Mutating a nanobody against an RpiR-type helix-turn-helix protein

The starting design was a 122-residue nanobody that sat against its target using all three CDR loops and part of its framework. The target was an HTH rpiR-type domain-containing protein from Hyphomicrobiales, or possibly one domain of it.

Target sequence: MKASEATRRPCDVTELRGMVASRTLRLPKQLEQVARKALARPDLVAFGSARSVATACSVSPTTVTRLATVLGFESFRDLKAFFQQHLRSVRHS

Starting nanobody: QVQLQESGGGLVQAGGSLRLSCAASGTLDSDSVGGWYRQAPGKEREFVATINGGGGTLYADSVKGRFTISRDNAKNTVYLQMNSLKPEDTAVYYCAVLQYDPLDPLGYYPYWGQGTQVTVSS

Modelled complex:
């Protein structure tokens, strides 16, 4: 049983943004670089691949997939779906 | 501030096609996300499609293969080509532009149009 995975995954992009901004989630520099880019540009992840996101962040594709794992996702595909849901849920104001 | 004007809605028979247009006041940033959402009577507004500045697209499962979103940056316009229309596509269709906000690098600011009615008769 992987008990720690259930408590680490943010429930939505707003929670992830707060975790990074408050520095509650402490990441190595390259992972933080990817996380900050993804939060600034959710569309790059939602429409991209591990390779295209890596290119945008000047890191390796392995670094991008490691971020997904560190954040509690099973794969980049799961992380991508997480950002896609953010774009699907835009509220009418 | 961005203002959006939808057009191209109307009455069409099932199986027919319509093309919706969304003209933006001012230049759409290359990193903005254009989108279409719809609201049927008595239902919540639901996602239809989005497109980013690089041409990446995302569709709701219910419209995939039938609807195509596109954008023309020179005309500051987002389009939705709707083919093989069904009565369940009947709704008010709203254009949205999610504008990148450089003062808040963690978010986009959504601008909405007023909506255009699409009615698909059986």

Every structure and change in binding described here was predicted by computer, and none was measured at the bench. Numbering runs sequentially along each chain, without an antibody scheme.

The nanobody's Asp31, Val33, Asn52, Tyr100 and Tyr108 gathered around the target's Ala40 to Asp43 stretch. Its Leu58 lay against target Phe47, Gln84 and Arg88, its Leu106 met target Arg17, and its Pro110 and Trp112 covered the target's tail around Val90. Below, mutated residues are always the nanobody's, and the partners they touch are the target's.

The first mutant combined Leu58Trp with Leu98Arg, whose original leucine rested on Val90. It came out behind the start in the prediction, with no reliable pose. Extra bulk or a charge beside valine may have been responsible.

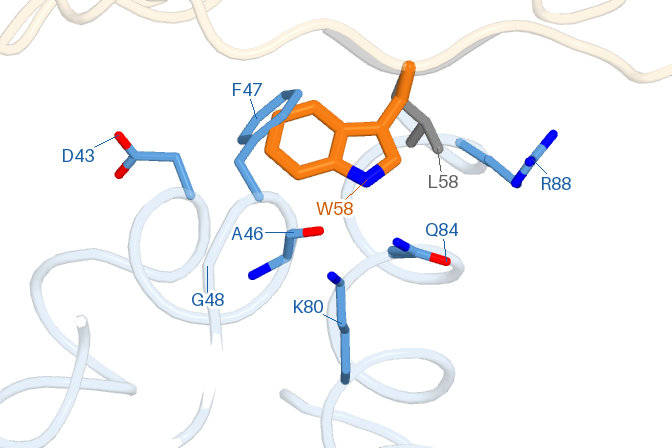
Leu58Trp overlaid on the earlier pose near target Phe47, Gln84 and Arg88, with the old side chain gray, the new one orange and target residues blue. Only one of the repeated predictions is pictured each time, with dashes for its possible hydrogen bonds; some don't hold up in repeat predictions, and the text doesn't count them.

Val33His, Asn52Phe and Pro105Tyr replaced a valine against Asp43, an asparagine that hydrogen-bonded to Asp43 and touched Phe47, and a proline grazing Ala40. This mutant fell far behind and could not be placed confidently. Three larger rings may have crowded the interface.

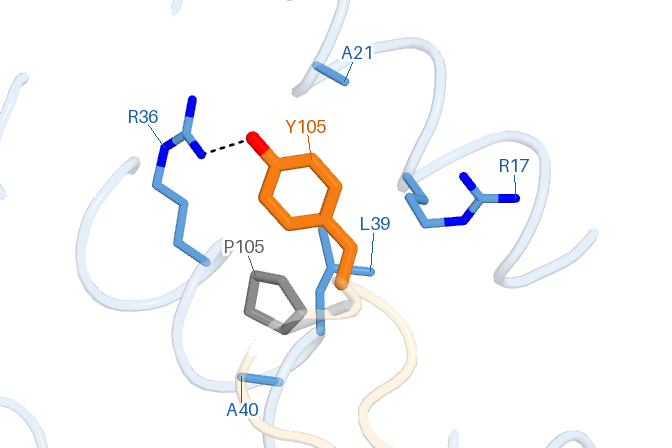
Pro105Tyr near target Arg36, Leu39 and Ala40.

Gly107Asp and Tyr108Lys changed a glycine that brushed Arg17 and Leu39, and a tyrosine that lay on Pro42 and hydrogen-bonded to Arg41 and Asp43. The prediction put the pair about level with the start, which was retained. Asp107 formed a salt bridge with Arg17 while Lys108 brought positive charge near Arg41, so the effects may have cancelled.

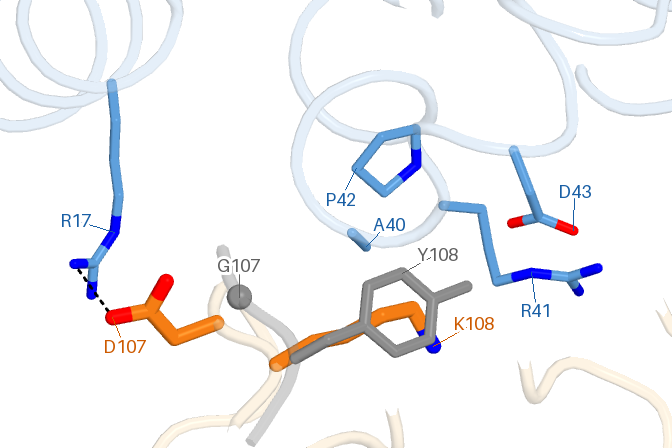
Tyr108Lys and Gly107Asp with target Arg17, Arg41 and Asp43.

Asn52Tyr altered the asparagine bonded to Asp43, alongside Thr57Leu at the edge of target Phe47. The mutant came out far behind. No dependable pose emerged, though a second setback with a ring at 52 suggested limited room there.

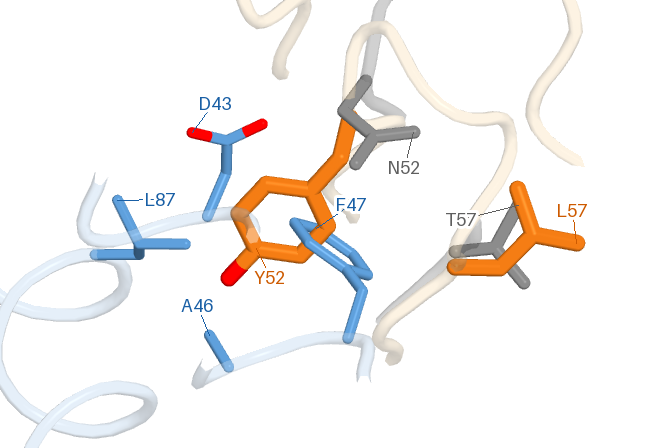
Asn52Tyr and Thr57Leu overlaid on the earlier pose near target Asp43 and Phe47.

Asp104Glu lengthened a side chain with no steady partner, and Tyr108Thr removed the tyrosine bonded to Arg41 and Asp43. Together they came out far ahead in the prediction, giving a new best design so far. Glu104 still had no steady partner, and Thr108 only skimmed Leu39, Ala40 and Pro42. These contacts did not explain the gain, but the tyrosine's hydrogen bonds were evidently dispensable.

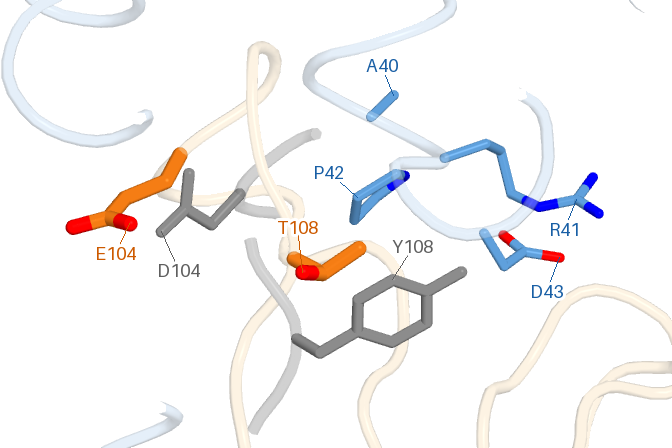
Tyr108Thr and Asp104Glu with target Ala40 through Asp43.

On that background, Asn52Arg and Pro105Arg replaced the residues touching Asp43 and Phe47 and grazing Ala40, respectively. The result landed far behind, its placement uncertain. Arginine could in principle pair with Asp43, but may have been too long for position 52.

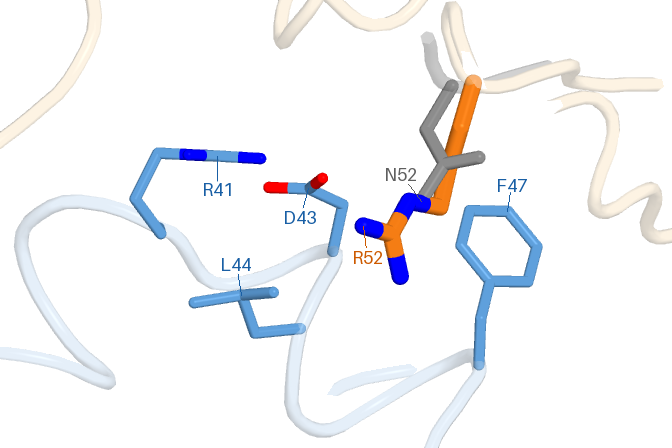
Asn52Arg near target Arg41, Asp43 and Phe47.

Gly56Asn changed a glycine just reaching target Phe47, and Leu58Phe changed the leucine against that ring, Gln84 and Arg88. The prediction placed this mutant far behind. Asn56 met Phe47 and Phe58 kept the leucine's partners, but the nanobody's Asn52 lost its hydrogen bond and packing with Asp43. The larger residues may have displaced CDR2.

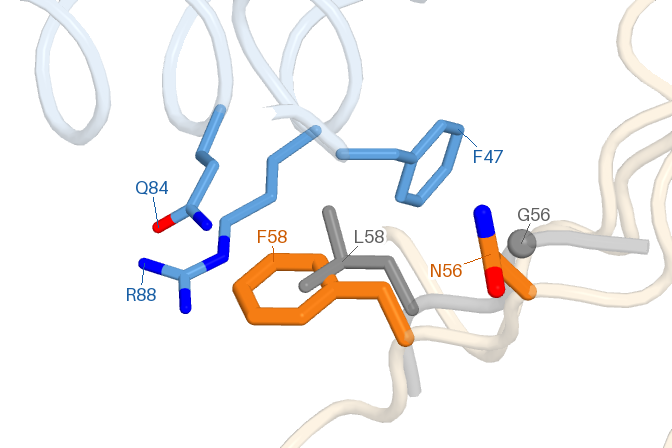
Leu58Phe and Gly56Asn with target Phe47, Gln84 and Arg88.

Asp31Trp and Tyr100Arg replaced an aspartate salt-bridged to Arg41 and a tyrosine that by now only brushed Ala40. This mutant came out far ahead and became the best design so far. Trp31 lay against Arg41 and Asp43, while Arg100 found no lasting partner. Elsewhere, the nanobody's Glu104 and Thr108 gained packing with Arg17 and Pro42, respectively, and its Asn52 and Leu98 lost packing with Asp43 and Val90. Tryptophan's broad face suits arginine and plausibly helped, although neither mutation was tested alone.

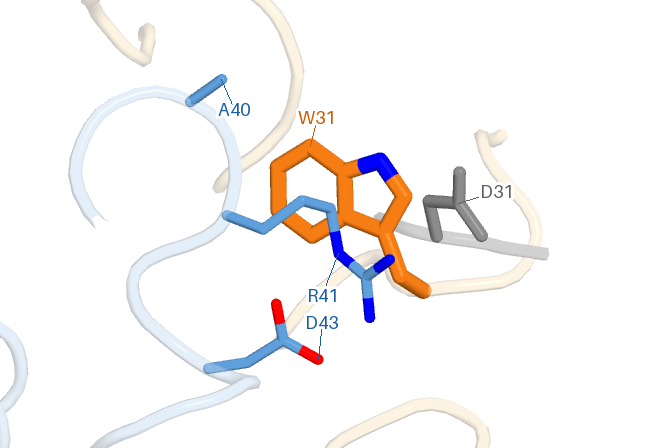
Asp31Trp with target Ala40, Arg41 and Asp43.

Gly56Phe, beside target Phe47, was paired with Leu106Thr. Leu106 had nestled among Arg17, Ala21, Arg36 and Leu39, its backbone hydrogen-bonded to Arg17. The pair finished behind in the prediction. Phe56 reached Phe47, but Thr106 kept only Arg36 and Leu39, and contacts shifted elsewhere. A short polar residue probably filled the leucine's niche less well.

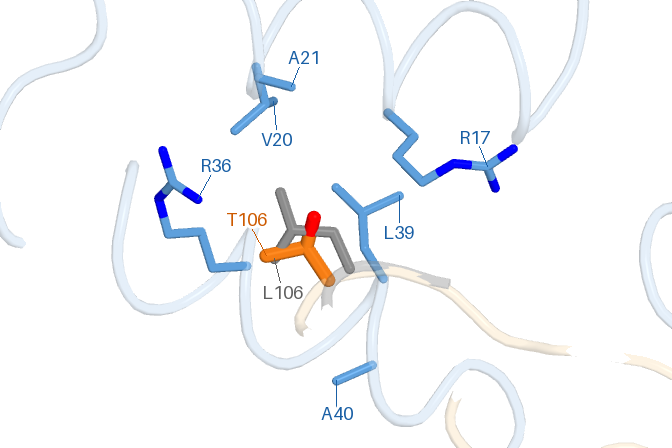
Leu106Thr among target Arg17, Ala21, Arg36 and Leu39.

Thr57Pro, Leu58Tyr and Leu98Ile came together. Thr57 had skimmed target Phe47, Leu58 had rested on Phe47 and Gln84, and Leu98 had lightly touched Pro42 and Leu87. The mutant trailed far behind without a trustworthy pose. Proline may have strained CDR2, or tyrosine may have fitted poorly.

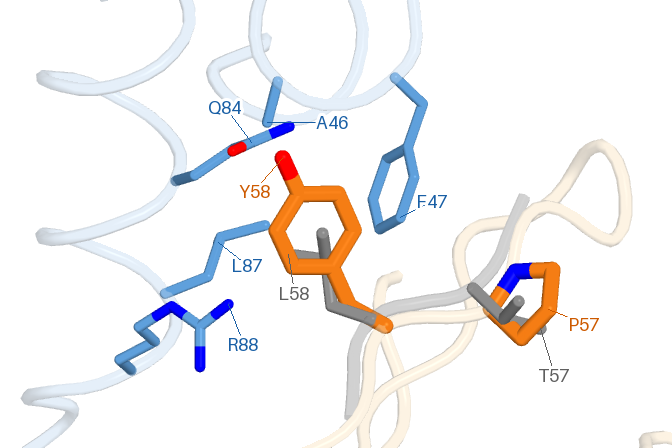
Leu58Tyr and Thr57Pro overlaid on the earlier pose near target Phe47, Gln84 and Arg88.

Leu28Ile, Asn52Ser and Gly56Leu changed a leucine without steady contacts, the asparagine bonded to Asp43, and the glycine beside target Phe47. They came out ahead in the prediction, and all three were carried forward. Ser52, Leu56 and the nanobody's Val33 now lay against Phe47, while Ile28 remained unengaged. Better nonpolar cover for that ring may have outweighed the hydrogen bonds lost to target Asp43 and His92.

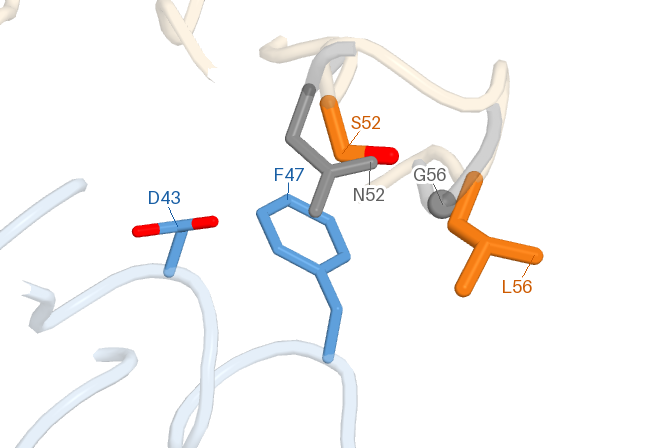
Asn52Ser and Gly56Leu with target Asp43 and Phe47.

Trp31Asp and Leu56Gly restored two starting residues, removing the tryptophan on Arg41 and Asp43 and the leucine on Phe47. This mutant dropped far behind. The salt bridge to Arg41 returned, but Gly56 scarcely reached Phe47, and the nanobody's Val33 no longer packed there. At least one of the two hydrophobic side chains therefore mattered, probably for its packing.

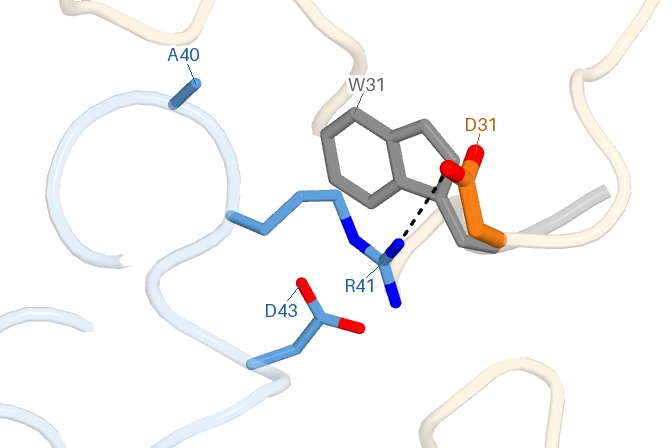
Trp31Asp with target Ala40, Arg41 and Asp43.

Leu58Asp and Tyr109Arg replaced a leucine against Gln84 and Arg88 and a tyrosine grazing Ser93. The prediction left them far behind, with no settled pose. Any attraction between aspartate and Arg88 may have been too little to replace the leucine's packing.

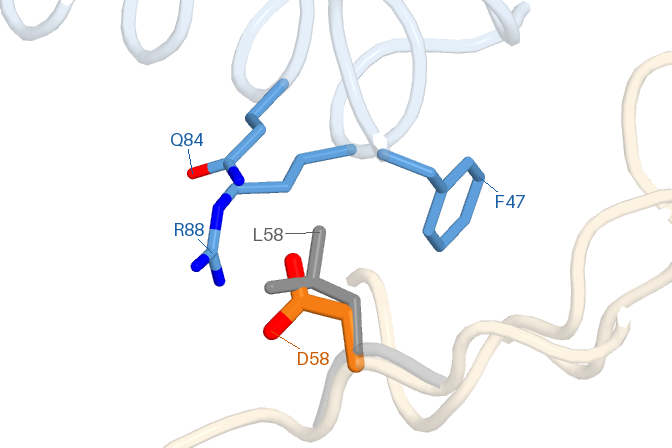
Leu58Asp overlaid on the earlier pose near target Phe47, Gln84 and Arg88.

Ser52Asp changed the serine on target Phe47, while Leu106Gly removed the side chain among Arg17, Ala21, Arg36 and Leu39. The mutant came out far behind and sat differently. Asp52 formed a salt bridge with Arg41, and Gly106 hardly reached Arg17. Losing the leucine may have freed CDR3 from its anchor.

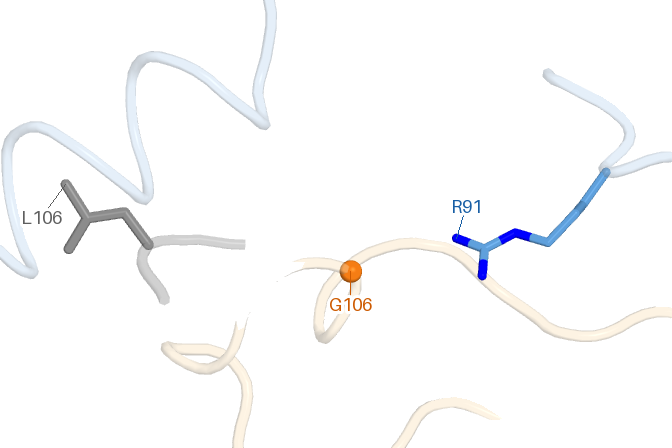
Leu106Gly near target Arg91, with the earlier nanobody overlaid on the new pose.

Leu98Arg and Pro110Ser altered a leucine lightly touching Pro42 and Leu87 and a proline resting on Val90. They too fell far behind in the prediction. The pose was unreliable, but polar replacements plausibly suited these nonpolar partners poorly.

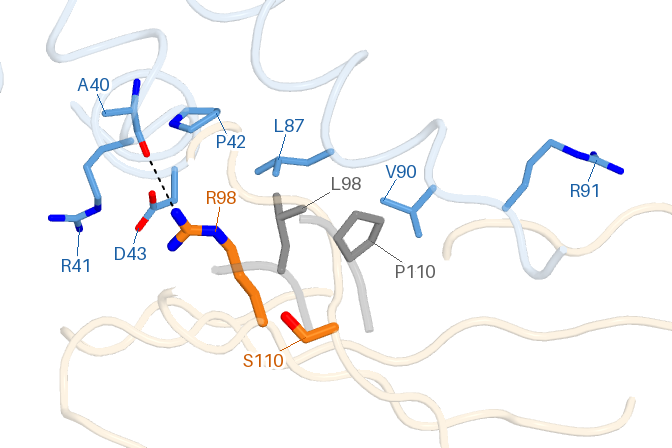
Leu98Arg and Pro110Ser near target Pro42, Leu87 and Val90.

Leu56Asn, Leu58Phe and Leu106Met exchanged the leucines on target Phe47, on Gln84 and Arg88, and in the niche by Leu39. The outcome was far behind, with no convincing placement. Two replacements were still hydrophobic, so shape may have mattered alongside the added polarity at 56.

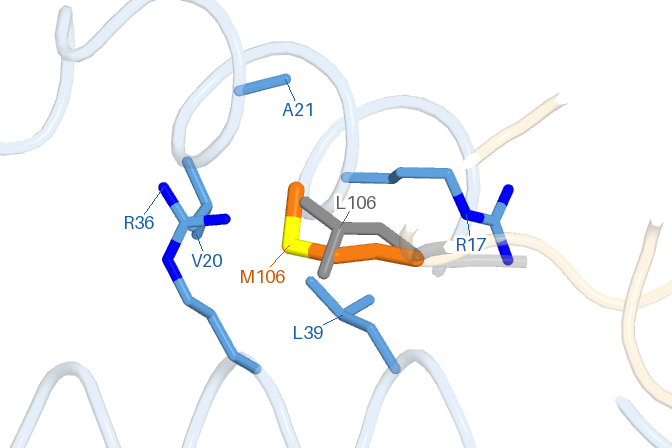
Leu106Met among target Arg17, Ala21, Arg36 and Leu39.

Leu98Phe, Glu104Gly and Leu106Phe changed the leucine near Pro42 and Leu87, the glutamate against Arg17, and the niche leucine. This combination ended far behind in the prediction and lacked a clear pose. The rings may have been too bulky, or glycine may have loosened CDR3.

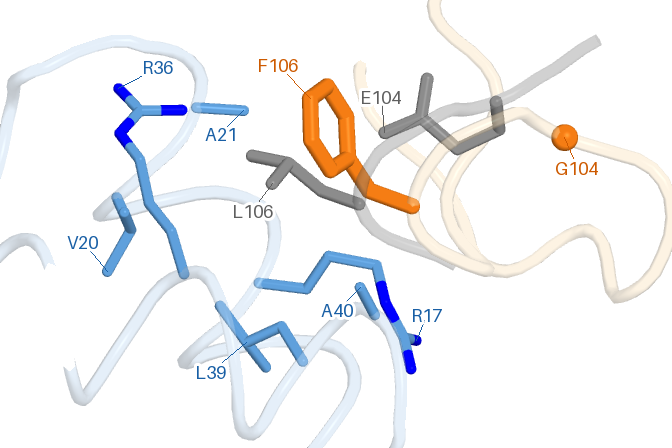
Leu106Phe and Glu104Gly near target Arg17, Ala21, Arg36 and Leu39.

Trp31His and Ser52Trp shrank the ring on Arg41 and Asp43 and enlarged the residue on target Phe47. The mutant came out far behind. Its contacts could not be read with confidence, but the result matched those of other mutants with a large residue at 52.

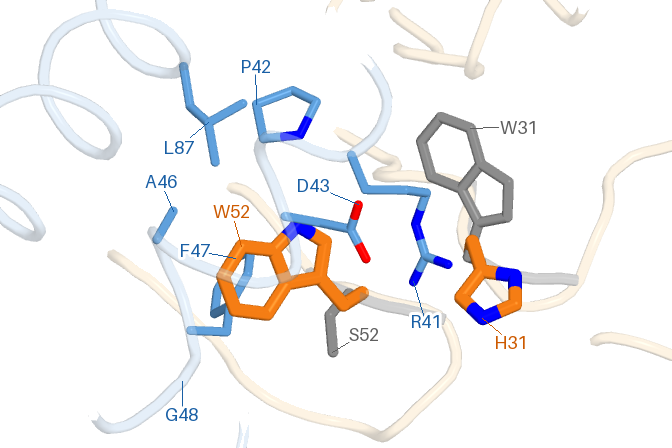
Trp31His and Ser52Trp overlaid on the earlier pose near target Arg41, Asp43 and Phe47.

The best design overall carried Leu28Ile, Asp31Trp, Asn52Ser, Gly56Leu, Tyr100Arg, Asp104Glu and Tyr108Thr. It came out far ahead of the start, with a confidently predicted interface.

Final nanobody: QVQLQESGGGLVQAGGSLRLSCAASGTIDSWSVGGWYRQAPGKEREFVATISGGGLTLYADSVKGRFTISRDNAKNTVYLQMNSLKPEDTAVYYCAVLQRDPLEPLGTYPYWGQGTQVTVSS

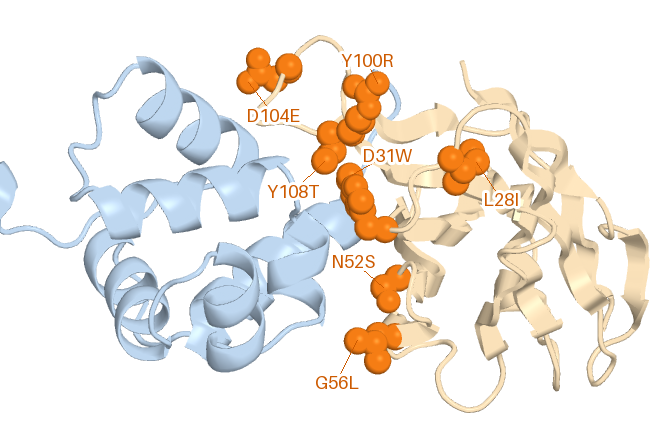
The final complex, with the target pale blue, the nanobody pale orange and side chains that differ from the start as orange spheres.

Because mutations always came in groups, the preferences at single positions remain inferences. The predictions favored close packing: tryptophan at 31 against target Arg41 and Asp43, and Val33, a small neutral residue at 52 and leucine at 56 around target Phe47. They favored keeping Leu58 against target Gln84 and Arg88, and Leu106 among target Arg17, Ala21, Arg36 and Leu39. The nanobody's Glu104 and Thr108 added contacts with Arg17 and Pro42, while its Tyr37, Phe47, Pro110 and Trp112 held the target's Leu87 to His92 stretch.

The predictions went against mutants with a large or charged residue at 52, and against every mutant that replaced Leu58, Leu98 or Leu106, even with another hydrophobic residue. Although this site is rich in arginine, adding a salt bridge never put a mutant ahead, and well-fitted nonpolar side chains appeared to count for more in predicted binding.